Minibinder design against the Eubacteriales head decoration protein

Target sequence: MKVEKGKLIKESLNILASEKFTAFTYTVPASKGEMVEGRKIVKAGTILPENDATAKGVLLDDVDVTNGDNLGALIEQGFILKDRLPIAPATEAITALKQITFK

Starting binder: SMKKRKELFREFFKENPDPFIRKMAEEFLRAMEKGDLKRMRQILEEVARQTDDAMVLRQMIKLYNFYKREMQ

In silico complex, binder last:
């Protein structure tokens, strides 16, 4: 991130406390979407598949699922600002996400 | 348009300092031009393992989801 364009890109670290993370691709179900201005959106910071002991990661970015399931990235390791999440992580999800530090 | 989206994608990735990521971005576009969604997803998964740059993942995922929608 050494260029001036990188400054605009960095503003989108919204839920990440630091730039260090790993993620994997994940099919985000439309059933998790909320209506936002005529689109069905699964918000960044949503814990998937569920906010419980089955948690596999934290959604990196909003995913538009208006036309059905779509691809997203789940953070599996990193530092996350829990106050920026749309829903607070459940204790069981925190325990399951062993590589994530919620700050 | 698809042509404009491809141009913006190429412009974004040509500045990436990692030659592996630049090569994967080129292969991603070639797979898209062939309609090979399976290959696009394989490339995306490989890139996800190699990068900690959120914008790399965002750009690739956005193009994948857009193209998949256009095929519907």
């Amino acid at each position: 991130m050494k260029v001036e364009k990188g400054k605009l890109i960095k503003e989108s670290l919204n839920i990440l406390a630091s730039e260090k993370f790993t993620a994997f691709t994940y099919t985000v179900p439309a059933s998790k979407g909320e209506m936002v201005e005529g689109r069905k959106i699964v918000k960044a910071g949503t814990i998937l598949p569920e906010n419980d002991a089955t948690a596999k990661g934290v959604l990196l970015d909003d995913v538009d699922v208006t036309n059905g399931d779509n691809l997203g990235a789940l953070i599996e390791q990193g530092f996350i600002l829990k106050d920026r999440l749309p829903i607070a992580p459940a204790t069981e999800a925190i325990t399951a996400l062993k590589q994530i530090t919620f700050k | 348009s698809m042509k404009k989206r491809k141009e913006l994608f190429r412009e974004f990735f040509k500045e990436n300092p990692d030659p592996f990521i630049r090569k994967m971005a080129e292969e991603f576009l070639r797979a898209m031009e062939k309609g090979d969604l399976k290959r696009m997803r394989q490339i995306l998964e490989e890139v996800a393992r190699q990068t900690d740059d959120a914008m790399v993942l965002r750009q690739m995922i956005k193009l994948y989801n857009f193209y998949k929608r256009e095929m519907q």

All structures and binding effects described here were computed, and none has been tested experimentally.

1. R41->F replaced a binder helix 3 arginine that hydrogen-bonded to target T27 and lay against L71. The variant was a poorer predicted binder and was dropped. Phenylalanine still met L71, but its ring cannot form that hydrogen bond, which probably explains the loss.

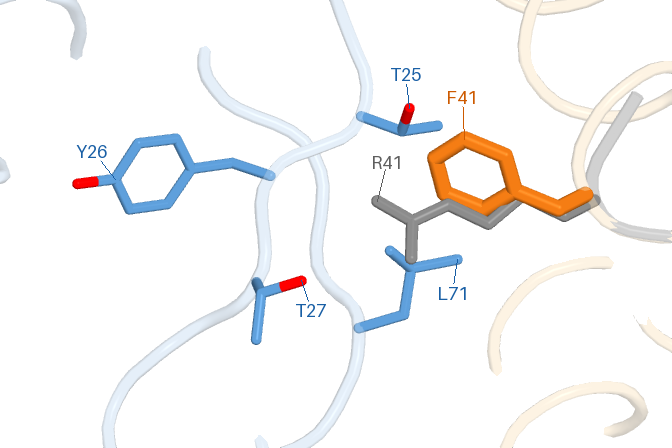
R41->F near target T25, T27 and L71, with the old side chain gray, the new one orange and target residues blue. In every panel, a dashed line is a polar contact in that particular model; some don't hold up in repeat predictions, and the text doesn't count them.

2. R69->Y changed a binder helix 4 residue that only grazed target D64, N67 and N70. Predicted binding stayed about level, so arginine remained. Tyrosine rested against N67, an apparently unimportant contact.

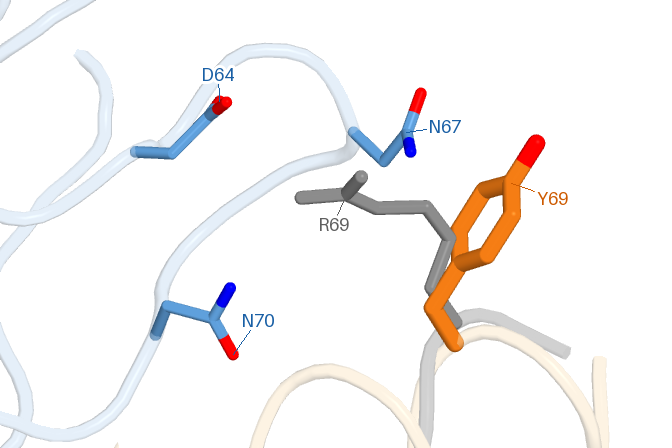
R69->Y beside target D64, N67 and N70.

3. A54->R lengthened a binder helix 4 side chain that touched target L60. The modelled interaction got much stronger, and this became the best design so far. Arginine lay along target F21 and L60, hydrogen-bonded to the S12 and L60 backbones, and formed a salt bridge with D61. Its hydrocarbon stem and charged tip seem well matched to a hydrophobic patch bordered by an acid. Binder D52 and R58 also gained salt bridges, to target K20 and E11 respectively.

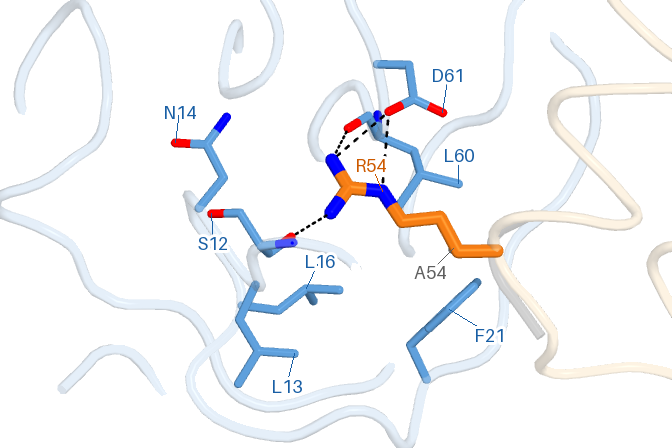
A54->R among target S12, F21, L60 and D61.

4. R41->N shortened the binder arginine, which now hydrogen-bonded to target T25 and touched L71. The model made this variant less likely to bind, and it was set aside. Asparagine only brushed L71 and made no bond to T25, suggesting too little reach in this setting.

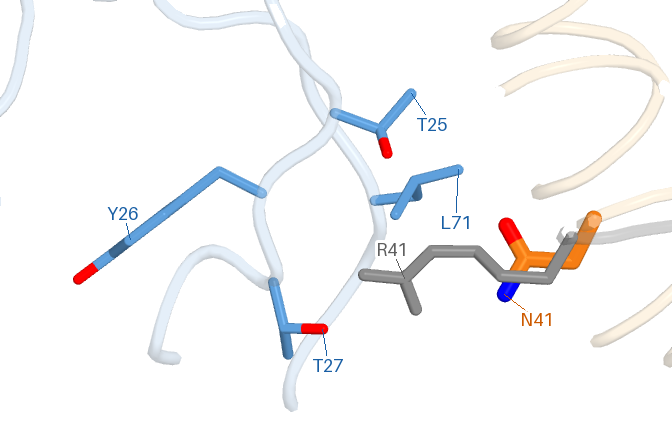
R41->N near target T25, T27 and L71.

5. K4->R + R54->A + Q59->K changed two binder residues with no lasting target contact, along with the arginine engaging target S12, F21, L60 and D61. The result was a predicted loss and was not kept. Alanine touched F21 and L60 but made no polar bonds, while R4 and K59 stayed off the target. Given variant 3, position 54 was the likely cause.

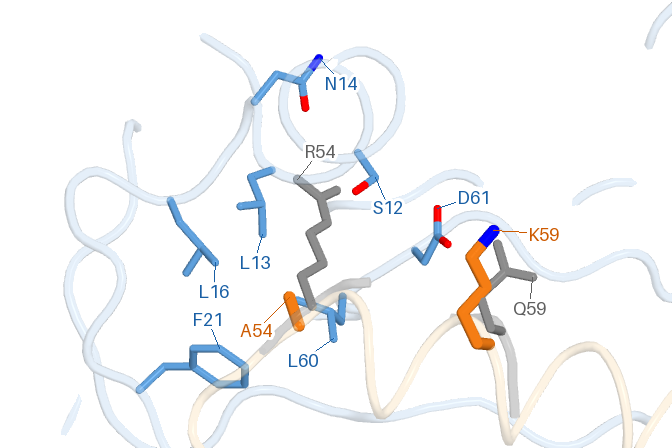
R54->A and Q59->K, with target S12, F21, L60 and D61.

6. R69->N replaced the binder arginine then resting against target N67. It was expected to help and joined R54 in the best design so far. Asparagine only skimmed target N67 and N70, while binder K68 settled against N70 and R58 lost its salt bridge to target E11. These contacts do not clearly explain the gain.

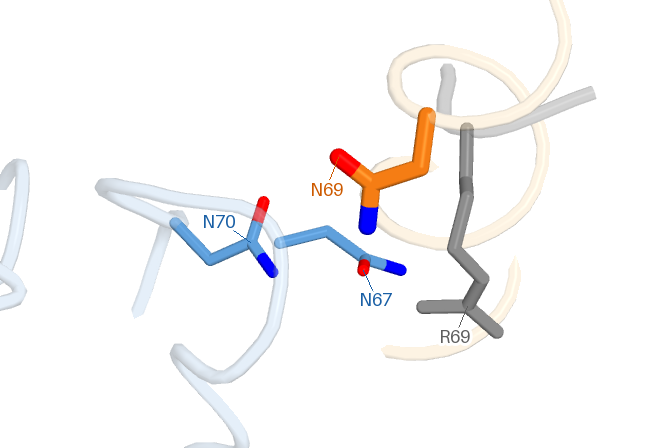
R69->N beside target N67 and N70.

7. A48->W + N65->Q + K68->R enlarged three binder residues. A48, in helix 3, grazed target A23. In helix 4, N65 touched target N70 and hydrogen-bonded to the L71 backbone, while K68 bonded to N70 and the D69 backbone. The variant was a much poorer predicted binder and was discarded. The binder shifted, with W48 spreading over target A23 to T25 and A73, Q65 reaching V63 and D64, and R68 bonding to the N67 backbone. Binder R54 lost contact with target L60. Added bulk may have disturbed the fit, though no single replacement can be blamed.

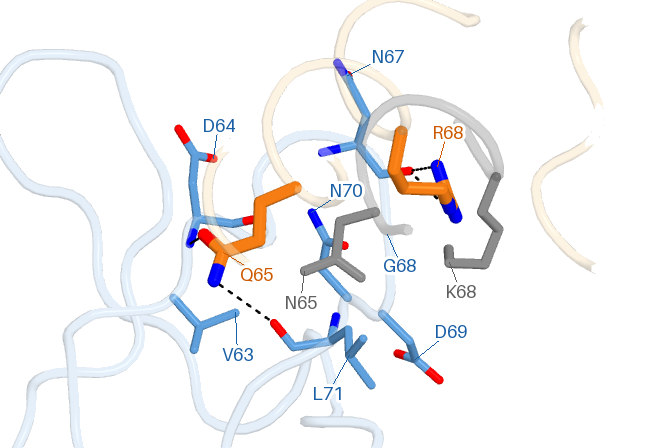
N65->Q and K68->R near target V63, D64, N67, N70 and L71.

8. M55->D put an acid in place of a binder helix 4 methionine touching target I9. The modelled interaction hardly changed, and methionine stayed. Aspartate made no lasting target contact, so the I9 contact seems dispensable.

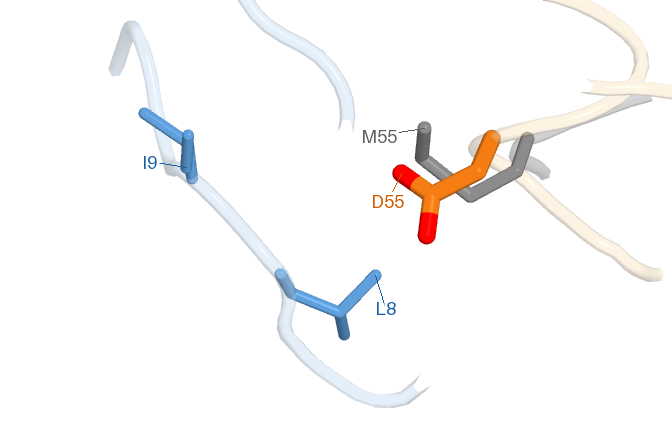
M55->D near target L8 and I9.

9. R41->F + D52->F + N65->Y put aromatic rings at three binder positions. R41 had engaged target T27 and L71, the loop residue D52 had touched F21, and N65 had met N70 and L71. A large predicted loss ruled the variant out. The model could not place the binder reliably, leaving no contacts to interpret. R41->F had been unfavorable alone, but its share here is unknown.

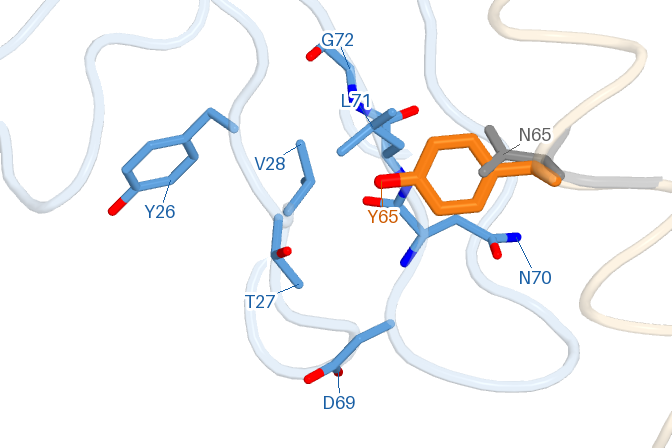
N65->Y near target D69, N70 and L71, with the variant overlaid on the earlier design's pose.

10. N65->K changed only the binder asparagine that lay against target N70 and bonded to the L71 backbone. By the model, binding became far less likely, so N65 stayed. Again the binder's placement was uncertain. A compact amide may fit this backbone edge better than longer side chains, consistent with variants 7 and 9.

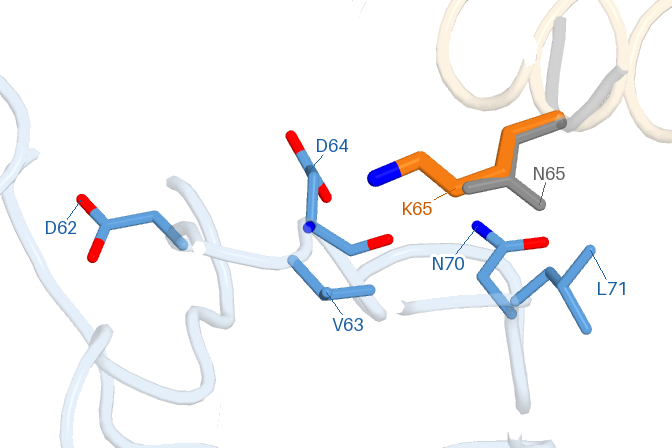
N65->K near target D62, D64, N70 and L71, with the variant overlaid on the earlier design's pose.

11. R54->L exchanged the binder arginine contacting target F21, L60 and D61 for a purely hydrophobic residue. The modelled interaction got weaker, and arginine was retained. Leucine touched target L13, F21 and L60 but lost the salt bridge and backbone hydrogen bond. Covering the patch was apparently not enough.

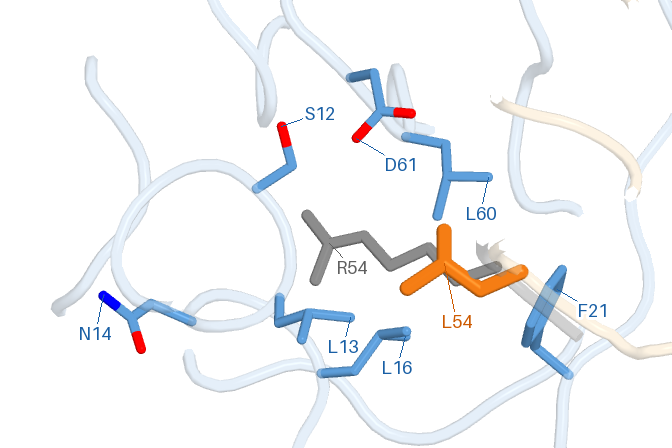
R54->L among target L13, F21, L60 and D61.

12. R54->W put a broad ring in place of the same binder arginine at target F21, L60 and D61. This was expected to hurt greatly and was not adopted. Tryptophan kept F21 but lay toward target A23, F24, T25 and A73, while binder D52 and L57 lost F21. It probably both forfeited arginine's polar bonds and disturbed its neighbors.

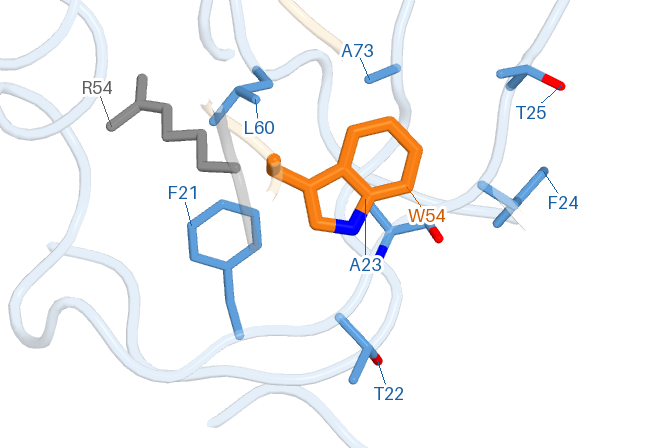
R54->W beside target F21, A23, F24, T25 and A73.

13. D52->Y + R54->V + I61->S altered the binder's contact with target F21, its arginine at L60 and D61, and a helix 4 isoleucine lying over G72 and A73. The variant was far less likely to bind, by the model, and was dropped. Y52 touched target K20 and F21, V54 touched S12, F21 and L60, and S61 only brushed L71. Losing both the salt bridge and isoleucine's hydrophobic cover plausibly contributed, but their effects cannot be separated.

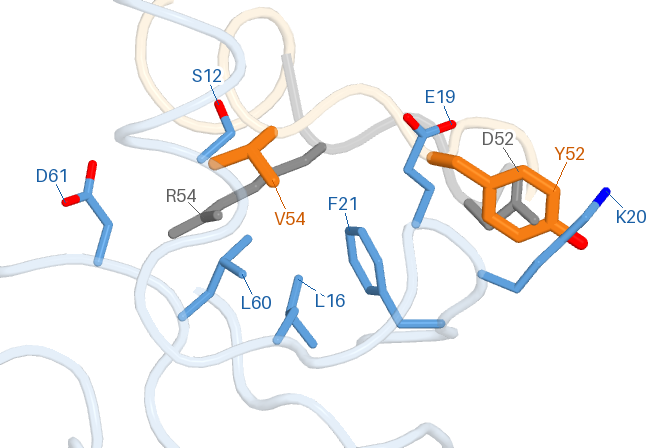
R54->V and D52->Y near target S12, K20, F21 and L60.

14. E45->W + D53->W + L57->V replaced a binder helix 3 glutamate hydrogen-bonded to target T25, an aspartate grazing F21 and a helix 4 leucine resting on F21. The predicted loss was large, and none was kept. With no dependable model of the complex, the cause remained unresolved.

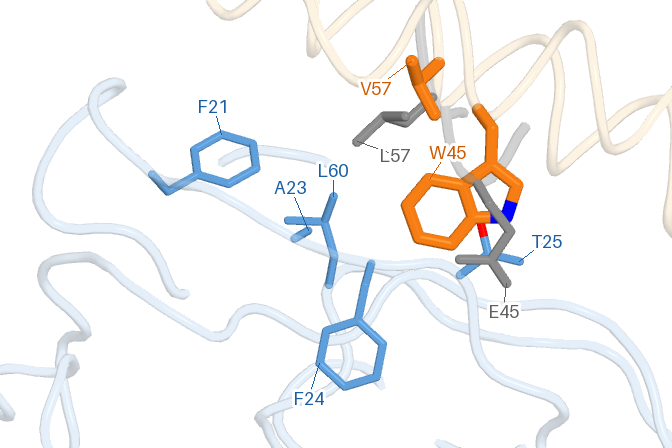
E45->W and L57->V near target F21, F24, T25 and L60.

15. L44->I + A48->G + D52->G changed binder residues that touched target T25, grazed A23 and touched F21, respectively. The variant was a better predicted binder and became the best design so far. I44 kept the T25 contact, G48 formed a backbone-to-backbone hydrogen bond with target A23, and G52 only skimmed E19 and F21. Binder E45 gained contact with target F24 and a bond to the T25 backbone. Removing side chains may have let helix 3 approach this strand more closely, but the credit belongs to the set.

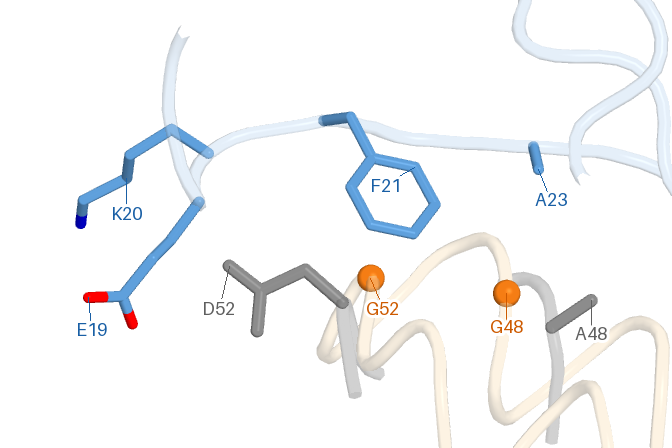
D52->G and A48->G near target E19, F21 and A23.

16. R54->P replaced the binder arginine that now bonded to target S12 and D61 and touched N14, L16, F21 and L60. The modelled interaction got much weaker, so R54 stayed. The binder shifted, and proline touched only F21. It cannot supply arginine's polar bonds and may also have distorted helix 4.

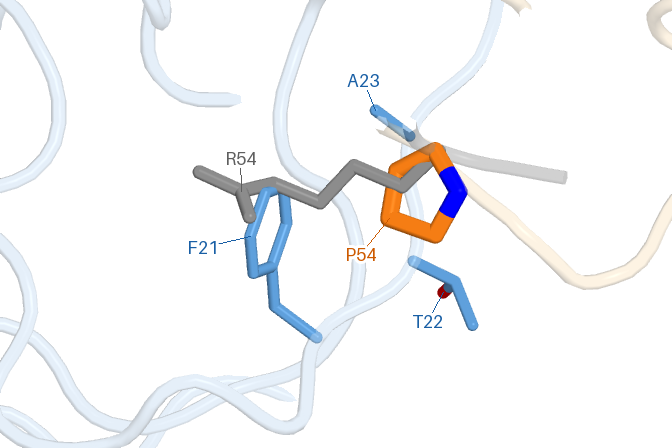
R54->P near target F21, T22 and A23, with the old binder overlaid on the new pose.

17. R41->N was tried again, with the binder arginine now bonded to target T25 and T27 and touching L71. Predicted binding was essentially unchanged, and arginine remained. Unlike in variant 4, asparagine hydrogen-bonded to T25 and lay against both T25 and L71. The altered helix 3 may have brought the shorter side chain within reach.

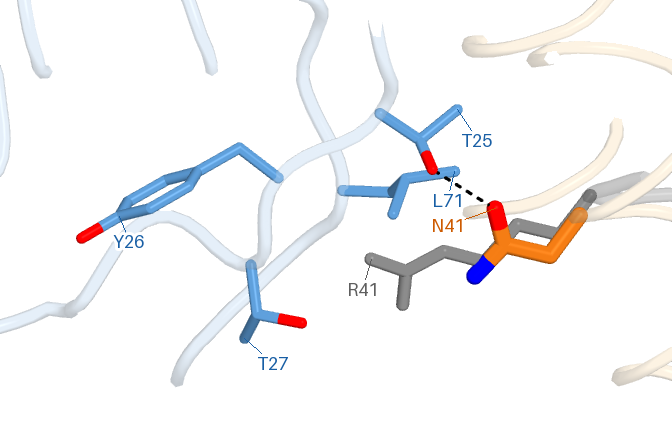
R41->N beside target T25, T27 and L71.

The best design overall was variant 15, a far better predicted binder than the start, with a confidently modelled interface. It carried L44->I + A48->G + D52->G + A54->R + R69->N.

Final binder: SMKKRKELFREFFKENPDPFIRKMAEEFLRAMEKGDLKRMRQIIEEVGRQTGDRMVLRQMIKLYNFYKNEMQ

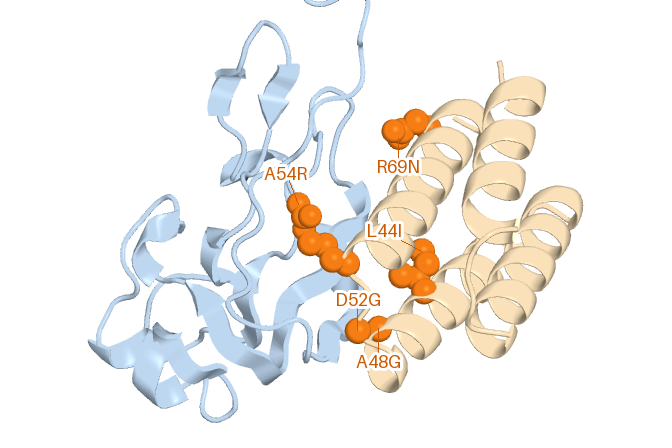
The final complex, with the target pale blue, the binder pale orange and side chains that differ from the start as orange spheres.

The predictions favored, above all, arginine at binder position 54, covering target F21 and L60 while bonding to S12 and D61. Every replacement tried there was unfavorable. Further along helix 4, they favored the compact N65 amide against the target L71 backbone, and asparagine over arginine at binder position 69. Hydrophobic binder residues L57, I61 and Y64 covered target F21, L60 and L71 to A73, and binder K68 bonded to target D69 and N70, though none was tested alone.

In helix 3, the predictions favored a hydrogen-bonding side chain at position 41 that reaches target T25 or T27, and I44 together with glycines at 48 and in the loop at 52. Binder E45 bonded to target T25, and binder R49 paired with target E76. The replacements to avoid, by the model, were hydrophobic residues or proline at binder position 54, lysine at 65, phenylalanine at 41, and the tested combinations that brought bulky aromatic rings into the interface.